# Tuning a minibinder against an AbiEi family antitoxin

Target, a type IV toxin-antitoxin system AbiEi family antitoxin from Actinomycetes (possibly a single domain): MPELEATAAGIGAAMFGPEHAILMGVSAARLHGAIPRALAIALLAAPKQRAPLALTDRDASVRFVRRDTARLDAELMGTELGQALVTTVEQTVLDLTRRPDLGETAVDVPAAVRALYPRCDAHRLTELATEQRMRATLQRVIAMVGEQ

Starting minibinder, 65 residues: MVEISLEFLFRMLAYAIKNGNKEIFERIKEFLDKITTGSMTGEDEKKFKEFMDEVRKKIEEEERQ

Structure prediction before any mutation:
């Protein structure tokens, strides 16, 4: 796991506990291999609103996104700081499409969605979209990946 | 904003995890909560910098062995 995302997960675990800090959006997309470059931001789903952290020795920041972290579809990934939660490919595709500007690299979002969608389980995508009221978002995913 | 190094935060977190030091975790949590909510005072910043220096010395001492 890259140093930015690993440290962001550790920060979130210290602030909220390890089960309530989840790497999401473009950060999750990068960790799933869908964005082939370093990011200027790490996105962390958290149970509370917090101001972003500017990192003085990097041109980067950690941004917190208030979510119901218990309901997010997430999986564990290993880091040098231990296990970190990352949204699954299914949750990541939906989150990227709903809020493409969150990671301040909206230009990368369409390619990331197209790279992740074939790896998604269609049944799981439908379940998550229904449970989280993201059915319109799922339709946008399908339209986006069908465009040429 | 208090100056925060990614590298230093990583090393502090790794040290706290390796040594099972709950006090270091609680102090990091307190600092991060205060800075991200805008409640950090000058006295808080001074105390945290002193704490960070203490931890840095322990990390460097361990690395020399």
């Amino acid at each position: 796991m890259p140093e930015l995302e690993a440290t962001a997960a550790g920060i979130g675990a210290a602030m909220f506990g390890p089960e309530h800090a989840i790497l999401m959006g473009v950060s999750a997309a990068r960790l799933h291999g869908a964005i082939p470059r370093a990011l200027a931001i790490a996105l962390l789903a958290a149970p509370k609103q917090r101001a972003p952290l500017a990192l003085t020795d990097r041109d980067a920041s950690v941004r917190f996104v208030r979510r119901d972290t218990a309901r997010l579809d997430a999986e564990l990934m290993g880091t040098e700081l231990g296990q970190a939660l990352v949204t699954t490919v299914e949750q990541t595709v939906l989150d990227l499409t709903r809020r493409p500007d969150l990671g301040e690299t909206a230009v990368d979002v369409p390619a990331a969605v197209r790279a992740l969608y074939p790896r998604c389980d269609a049944h799981r995508l439908t379940e998550l979209a229904t449970e989280q009221r993201m059915r319109a978002t799922l339709q946008r995913v399908i339209a986006m990946v069908g465009e040429q | 904003m208090v100056e925060i190094s990614l590298e230093f935060l990583f090393r502090m977190l790794a040290y706290a995890i390796k040594n099972g030091n709950k006090e270091i975790f609680e102090r990091i949590k307190e600092f991060l909560d205060k800075i991200t909510t805008g409640s950090m005072t000058g006295e808080d910043e001074k105390k945290f910098k002193e704490f960070m220096d203490e931890v840095r010395k322990k990390i460097e001492e361990e690395e020399r062995q």

The site includes the target's N-terminal helix (Leu4 to Phe16), the loop from Arg50 to Arg58, and Glu80 and Leu81. The binder meets it with an N-terminal tail and two helices.

All structures and binding effects here are computed and would need experimental confirmation. Each round changes the parent, meaning the best design so far.

## 1. Leu13 to Ile, Lys29 to Val, Asp33 to Trp

Incorporating these changes is predicted to reduce affinity sharply. In the parent, Leu13 meets target Gly10 and Leu81, Lys29 lies against target Ala14 and Met15, and Asp33 forms a salt bridge with target Arg50. Trp cannot keep that charge pairing, but the variant has no reliable pose, so blame is hard to assign.

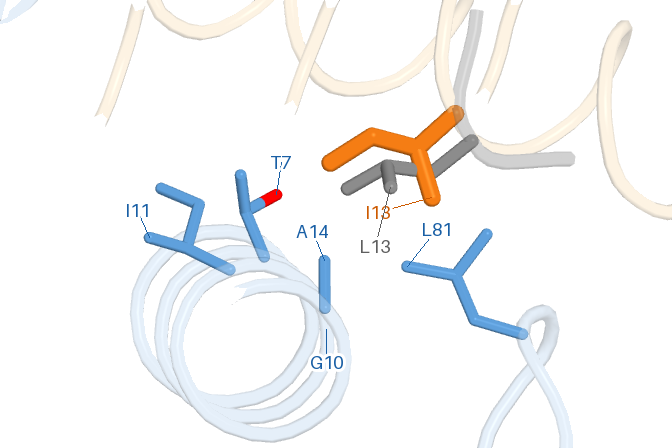
Leu13 to Ile near target Gly10, Ile11 and Leu81, with the old side chain gray, the new one orange and target residues blue. These views use one predicted model apiece and draw its polar contacts as dashes; the discussion ignores those that don't recur across predictions.

## 2. Phe10 to Leu

The Leu10 variant seems, in the model, to bind less strongly than the parent. Leu keeps this first-helix position's contacts with target Glu80 and Leu81 and adds target Glu3 and Thr7, while binder Phe25 loses target Ala14. A flat ring may fit here better than a branched chain.

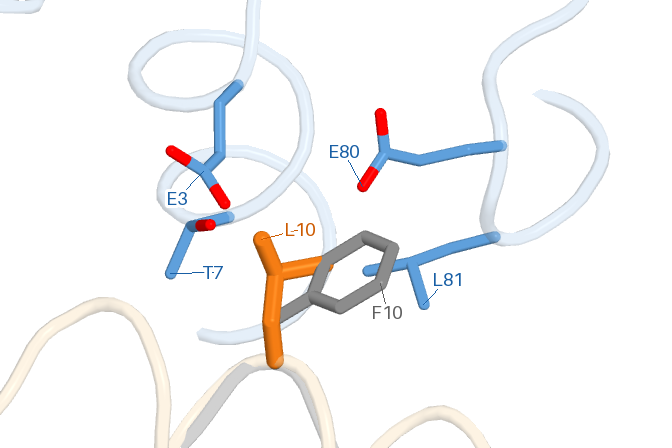
Phe10 to Leu beside target Glu3, Thr7, Glu80 and Leu81.

## 3. Lys29 to Ile

With this change, the binder is expected to bind much less readily. Ile still touches target Ala14 and Met15 from the second helix, but binder Leu13 loses target Gly10 and binder Thr36 loses target Leu53. Perhaps Lys's slim, flexible chain lets the helices settle where a bulkier shape does not.

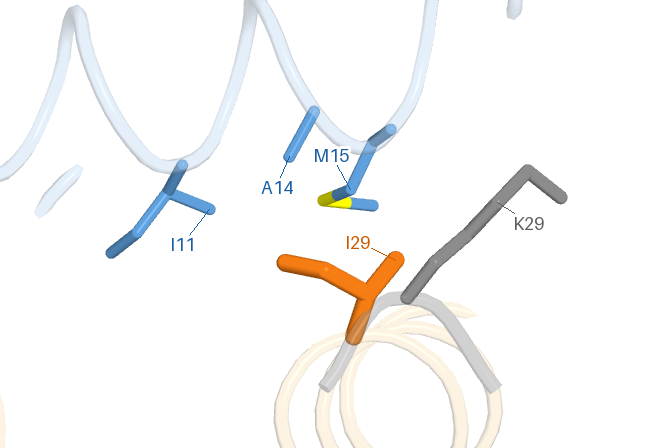
Lys29 to Ile beside target Ile11, Ala14 and Met15.

## 4. Phe10 to His, Phe25 to Trp, Asp33 to Glu

Incorporating this trio is predicted to boost affinity, and it becomes the parent. His10 retains target Glu80 and Leu81, reaches target Pro2 and hydrogen-bonds to target Thr7. The larger Trp25 covers target Ala13 as well as Ala14, and Glu33 preserves the bridge to target Arg50. Any of them could contribute, despite some lost contact at binder Leu6 and Ile17.

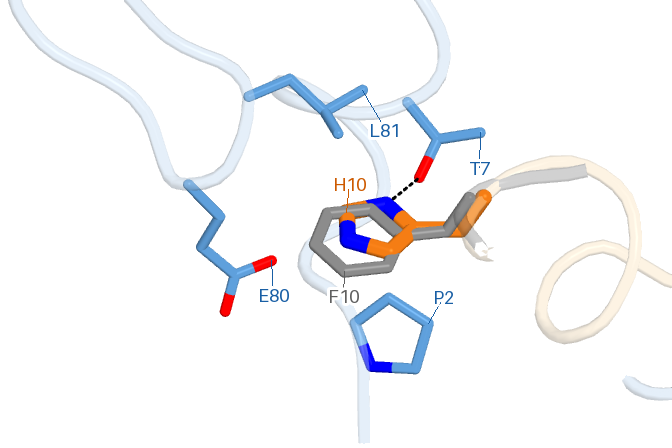
Phe10 to His among target Pro2, Thr7, Glu80 and Leu81.

## 5. Leu13 to Ala, Ala14 to Tyr, Lys29 to Tyr

This variant appears to bind far less strongly than the parent in the prediction, which cannot place it reliably. Ala13 gives up most of the side chain that met target Gly10, Ile11 and Leu81. The tyrosines add bulk where binder Ala14 only grazed target Leu81 and where Lys29 met the target helix. Both a cavity and crowding are plausible.

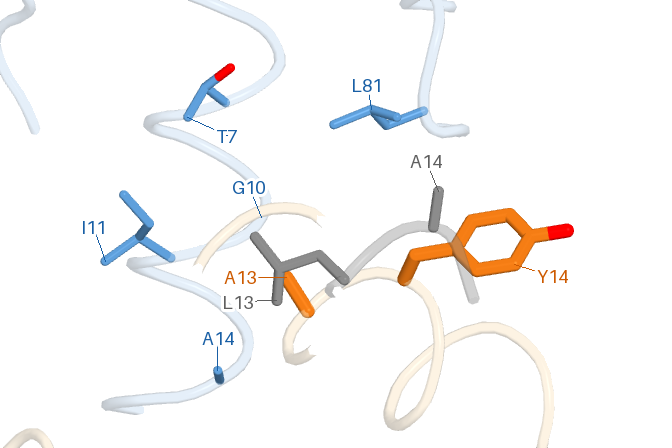
Binder Leu13 to Ala and Ala14 to Tyr near target Gly10, Ile11 and Leu81.

## 6. Glu26 to Asn

With Asn26, the binder is expected to bind more readily, so this change is carried forward. Neither residue has a lasting target contact at this second-helix position. Removing a negative charge might act indirectly, but the contacts offer no explanation.

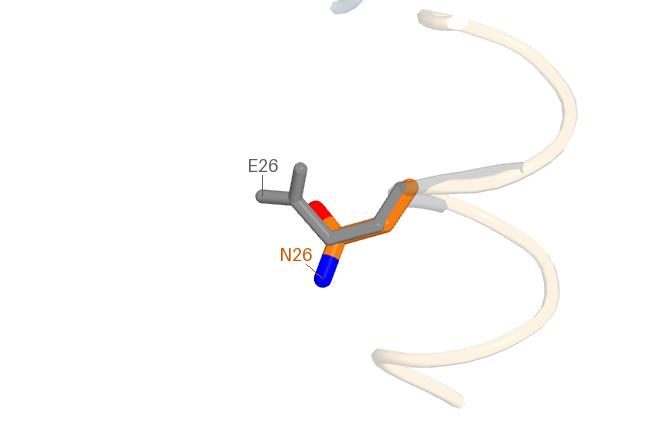
Glu26 to Asn, with no target residue near enough to draw.

## 7. Glu7 to Thr, Leu9 to Phe, Ile17 to Gln

Incorporating these first-helix changes is predicted to leave affinity about the same, and the parent stays. Binder Thr7 replaces a negative charge near target Asp57 with an extra hydrogen bond. Phe9 loses Leu's contact with target Ile11 and only brushes target Thr7. Gln17 trades hydrophobic contact with target Leu81 for a hydrogen bond to its backbone. Gains and losses may cancel.

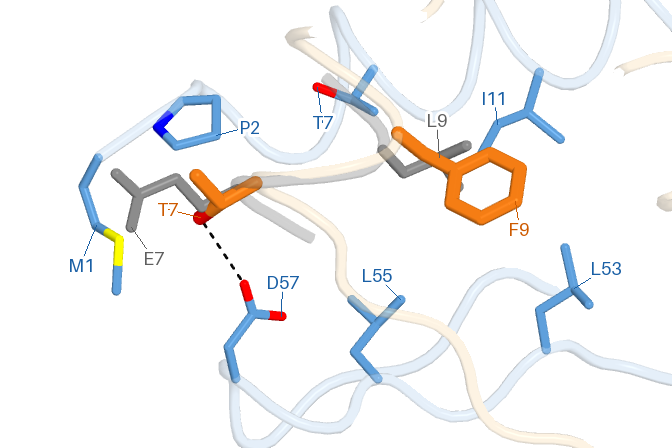
Binder Glu7 to Thr and Leu9 to Phe near target Thr7, Ile11 and Asp57.

## 8. His10 to Asn, Leu13 to Val, Glu33 to Tyr

The modelled variant seems to bind far less strongly than the parent. No dependable pose emerges, so the chemistry is inference. Asn lacks the ring that sat between target Pro2 and Leu81, Val has less reach toward the target helix, and Tyr lacks the charge that paired with target Arg50.

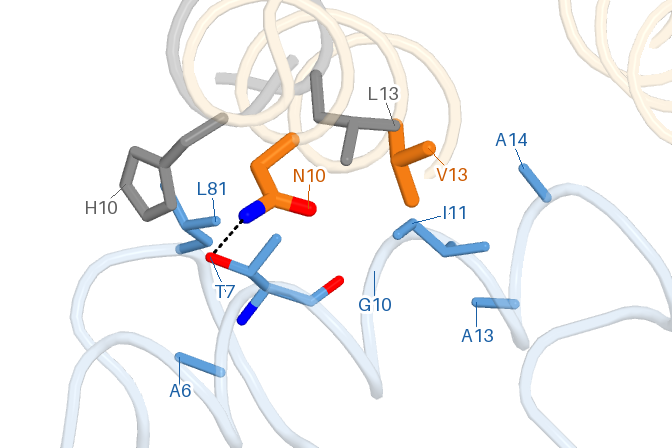
His10 to Asn and Leu13 to Val near target Thr7, Gly10, Ile11 and Leu81.

## 9. His10 to Met, Trp25 to Leu, Thr37 to Glu

Given these changes, the binder is expected to bind much less readily. Met10 gains target Ala6 but loses target Pro2 and the hydrogen bond to target Thr7. Leu25 drops Trp's contacts with target Ala13 and Ala14. Glu37 forms a salt bridge with target Arg50, but binder Glu33 loses its own, so the bridge merely moves.

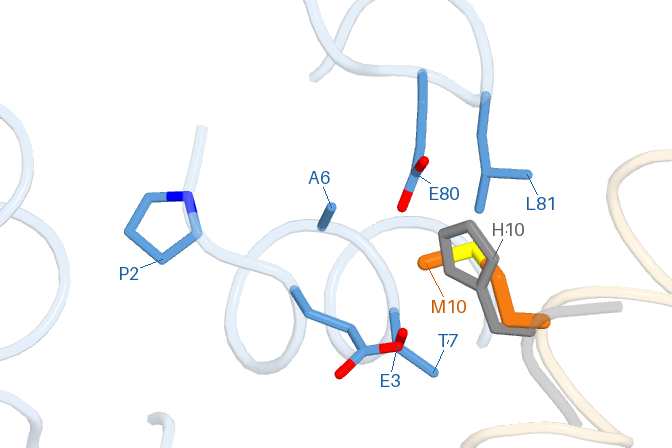
His10 to Met near target Pro2, Ala6, Thr7, Glu80 and Leu81.

## 10. His10 to Asp

Incorporating Asp10 is predicted to reduce affinity sharply, leaving no trustworthy pose. His offered a ring and a hydrogen bond to target Thr7. Asp removes the ring and brings a negative charge near target Glu80, where repulsion is likely.

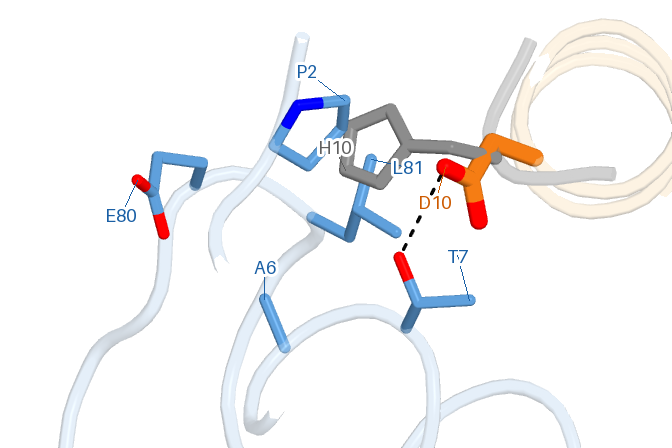
His10 to Asp near target Pro2, Thr7, Glu80 and Leu81.

## 11. Leu13 to Ile

The Ile13 variant seems, by computation, to bind less strongly than the parent. It keeps target Gly10 and Leu81 but loses target Ile11, and binder Trp25 loses target Ala13. New contacts from binder Val2 do not make up for it. Leu and Ile are isomers, so shape probably matters here beyond hydrophobicity.

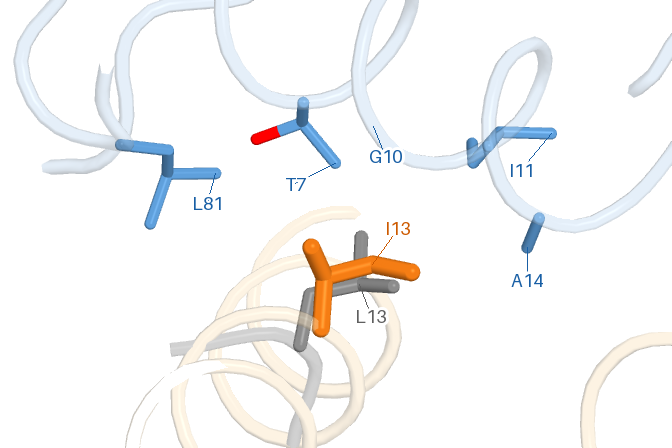
Leu13 to Ile beside target Gly10, Ile11 and Leu81.

## 12. Glu3 to His, Leu13 to Met, Ile28 to Tyr

With this set, the binder is expected to bind much less readily. In the tail, His3 keeps target Thr56 and adds target Ala54. Met13 exchanges target Ile11 for Thr7, while Tyr28 loses Ile's faint contact with target Ala14. Binder His10 switches its hydrogen bond from target Thr7 to Glu80 and loses target Pro2, suggesting a shifted fit that no single change can be blamed for.

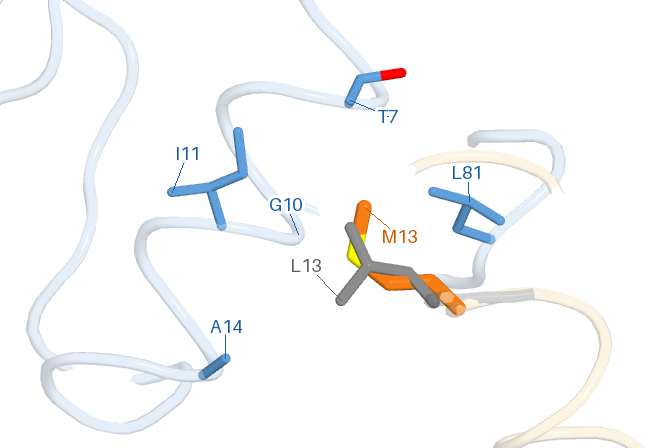
Leu13 to Met beside target Thr7, Gly10, Ile11 and Leu81.

## 13. Leu6 to Glu

Incorporating Glu6 is predicted to reduce affinity greatly. At the start of the first helix, Leu6 nestles among target Leu4, Thr7, Leu55 and Arg58. Glu gains a salt bridge to Arg58 and a hydrogen bond to Thr7, but loses Leu4 and sits near the negative target Asp57. Burying a charge in this partly hydrophobic spot probably costs more than the new bonds repay.

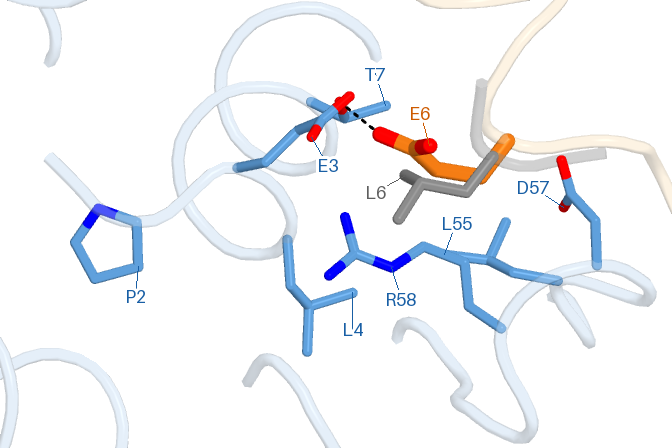
Leu6 to Glu among target Leu4, Thr7, Leu55, Asp57 and Arg58.

## 14. Glu3 to Pro, Leu32 to Glu, Glu33 to Lys

This variant seems to bind far less strongly in the prediction, which finds no convincing placement. Pro3 constrains the tail beside target Thr56. Glu32 puts a charge where Leu met the hydrophobic target Ile11, Met15 and Leu53, and Lys33 reverses the charge facing target Arg50. Any of these could hurt.

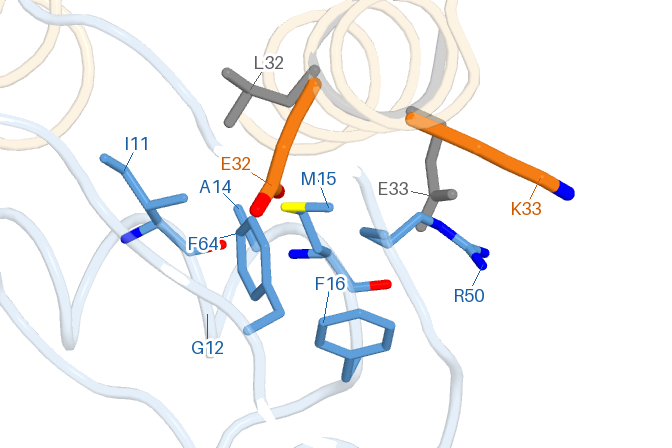
Leu32 to Glu and Glu33 to Lys, laid onto the parent's pose near target Ile11, Met15 and Arg50.

## 15. Asn21 to Asp, Ser39 to Thr, Lys47 to Glu

Carrying these changes, the binder is expected to bind more readily and becomes the parent. Positions 21 and 39 lie in loops and 47 in the third helix, with no persistent target contact before or after. The binder becomes more negative, but the contacts do not explain the gain.

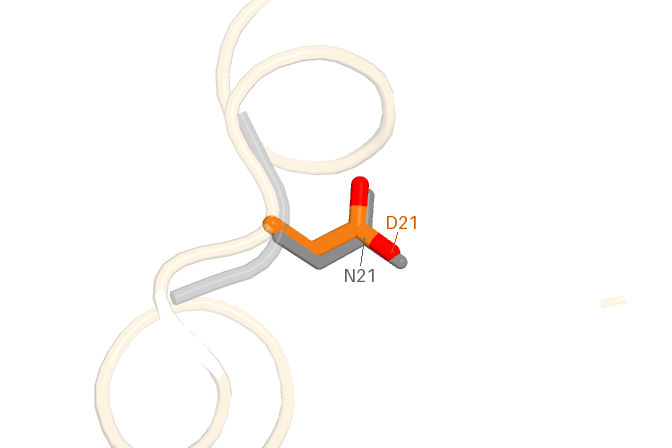
Asn21 to Asp, with no target residue near enough to draw.

## 16. His10 to Met

Incorporating Met10 alone is predicted to reduce affinity. Met still touches target Thr7, Glu80 and Leu81 and adds target Glu3, but loses target Pro2 and the hydrogen bond to Thr7. This supports the idea that a polar ring suits the position better than a flexible hydrophobic chain.

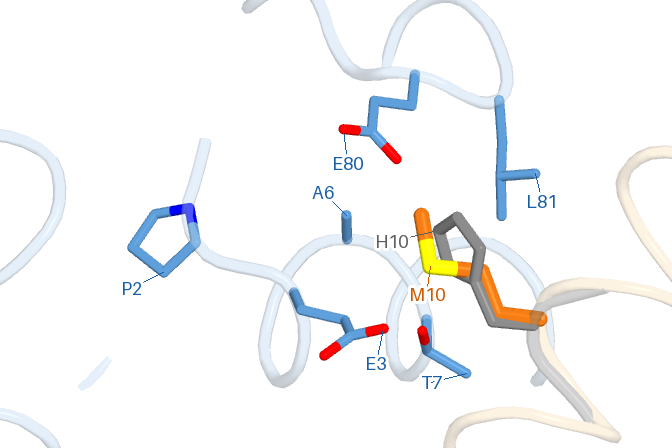
His10 to Met near target Pro2, Glu3, Thr7, Glu80 and Leu81.

## 17. Met1 to His, Asp21 to Asn, Glu45 to Ala

The modelled variant seems to bind less strongly than the parent. His1 touches target Ala54, where binder Met1 had no stable contact. The tail's hydrogen bonds rearrange, and binder Ile17 loses target Leu81. Asn21 and Ala45 each remove a negative charge away from the interface, so the cause remains unclear.

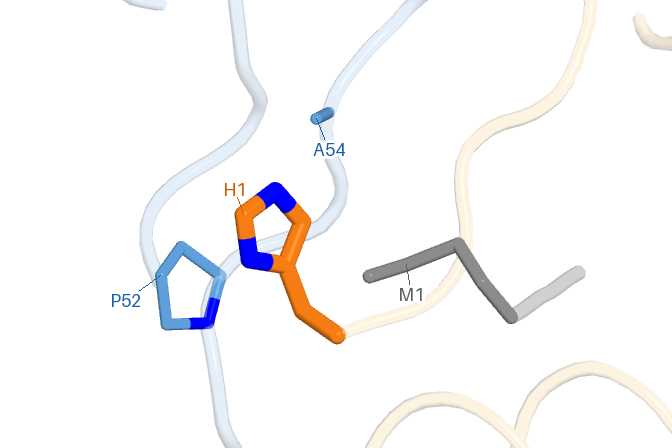
Binder Met1 to His near target Pro52 and Ala54, with the parent laid onto the new pose.

## What this target wants

The best design comes from round 15: MVEISLEFLHRMLAYAIKNGDKEIWNRIKEFLEKITTGTMTGEDEKEFKEFMDEVRKKIEEEERQ

It carries His10, Asp21, Trp25, Asn26, Glu33, Thr39 and Glu47, and is predicted to bind far better than the starting design, with a confidently modelled interface.

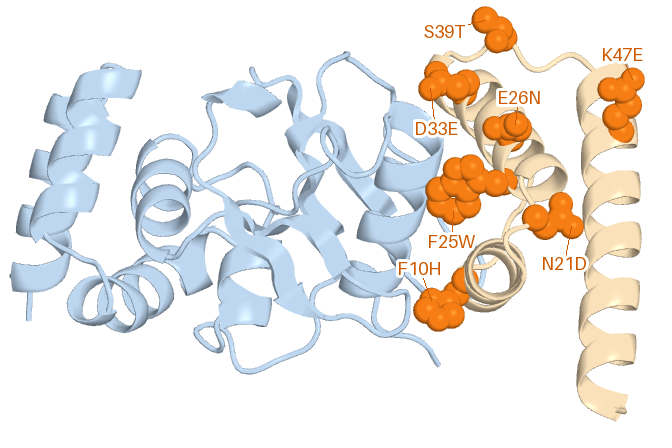
The final complex, with the target pale blue, the binder pale orange and side chains that differ from the start as orange spheres.

The predictions favor a hydrophobic center on the binder: Leu6 against target Leu4 and Leu55, Leu13 against target Gly10, Ile11 and Leu81, and Leu32 against target Ile11, Met15 and Leu53. Position 10 prefers a ring, with His also hydrogen-bonding to target Thr7, and position 29 prefers Lys to Ile. Backbone hydrogen bonds from binder Ile4 to target Thr56 and from binder Thr36 to target Ala51 hold the target's loop.

The favored designs also have Trp25 over target Ala13 and Ala14 and an acid at 33 facing target Arg50, although positions 25, 32 and 33 are only ever changed alongside others. Positions outside the interface can help for reasons the contacts leave open.

The predictions argue against acids at binder positions 6 and 10, Leu or Met at 10, and Ile at 13 or 29. They also caution against judging a change by a new salt bridge alone, especially when it replaces a well-fitted leucine.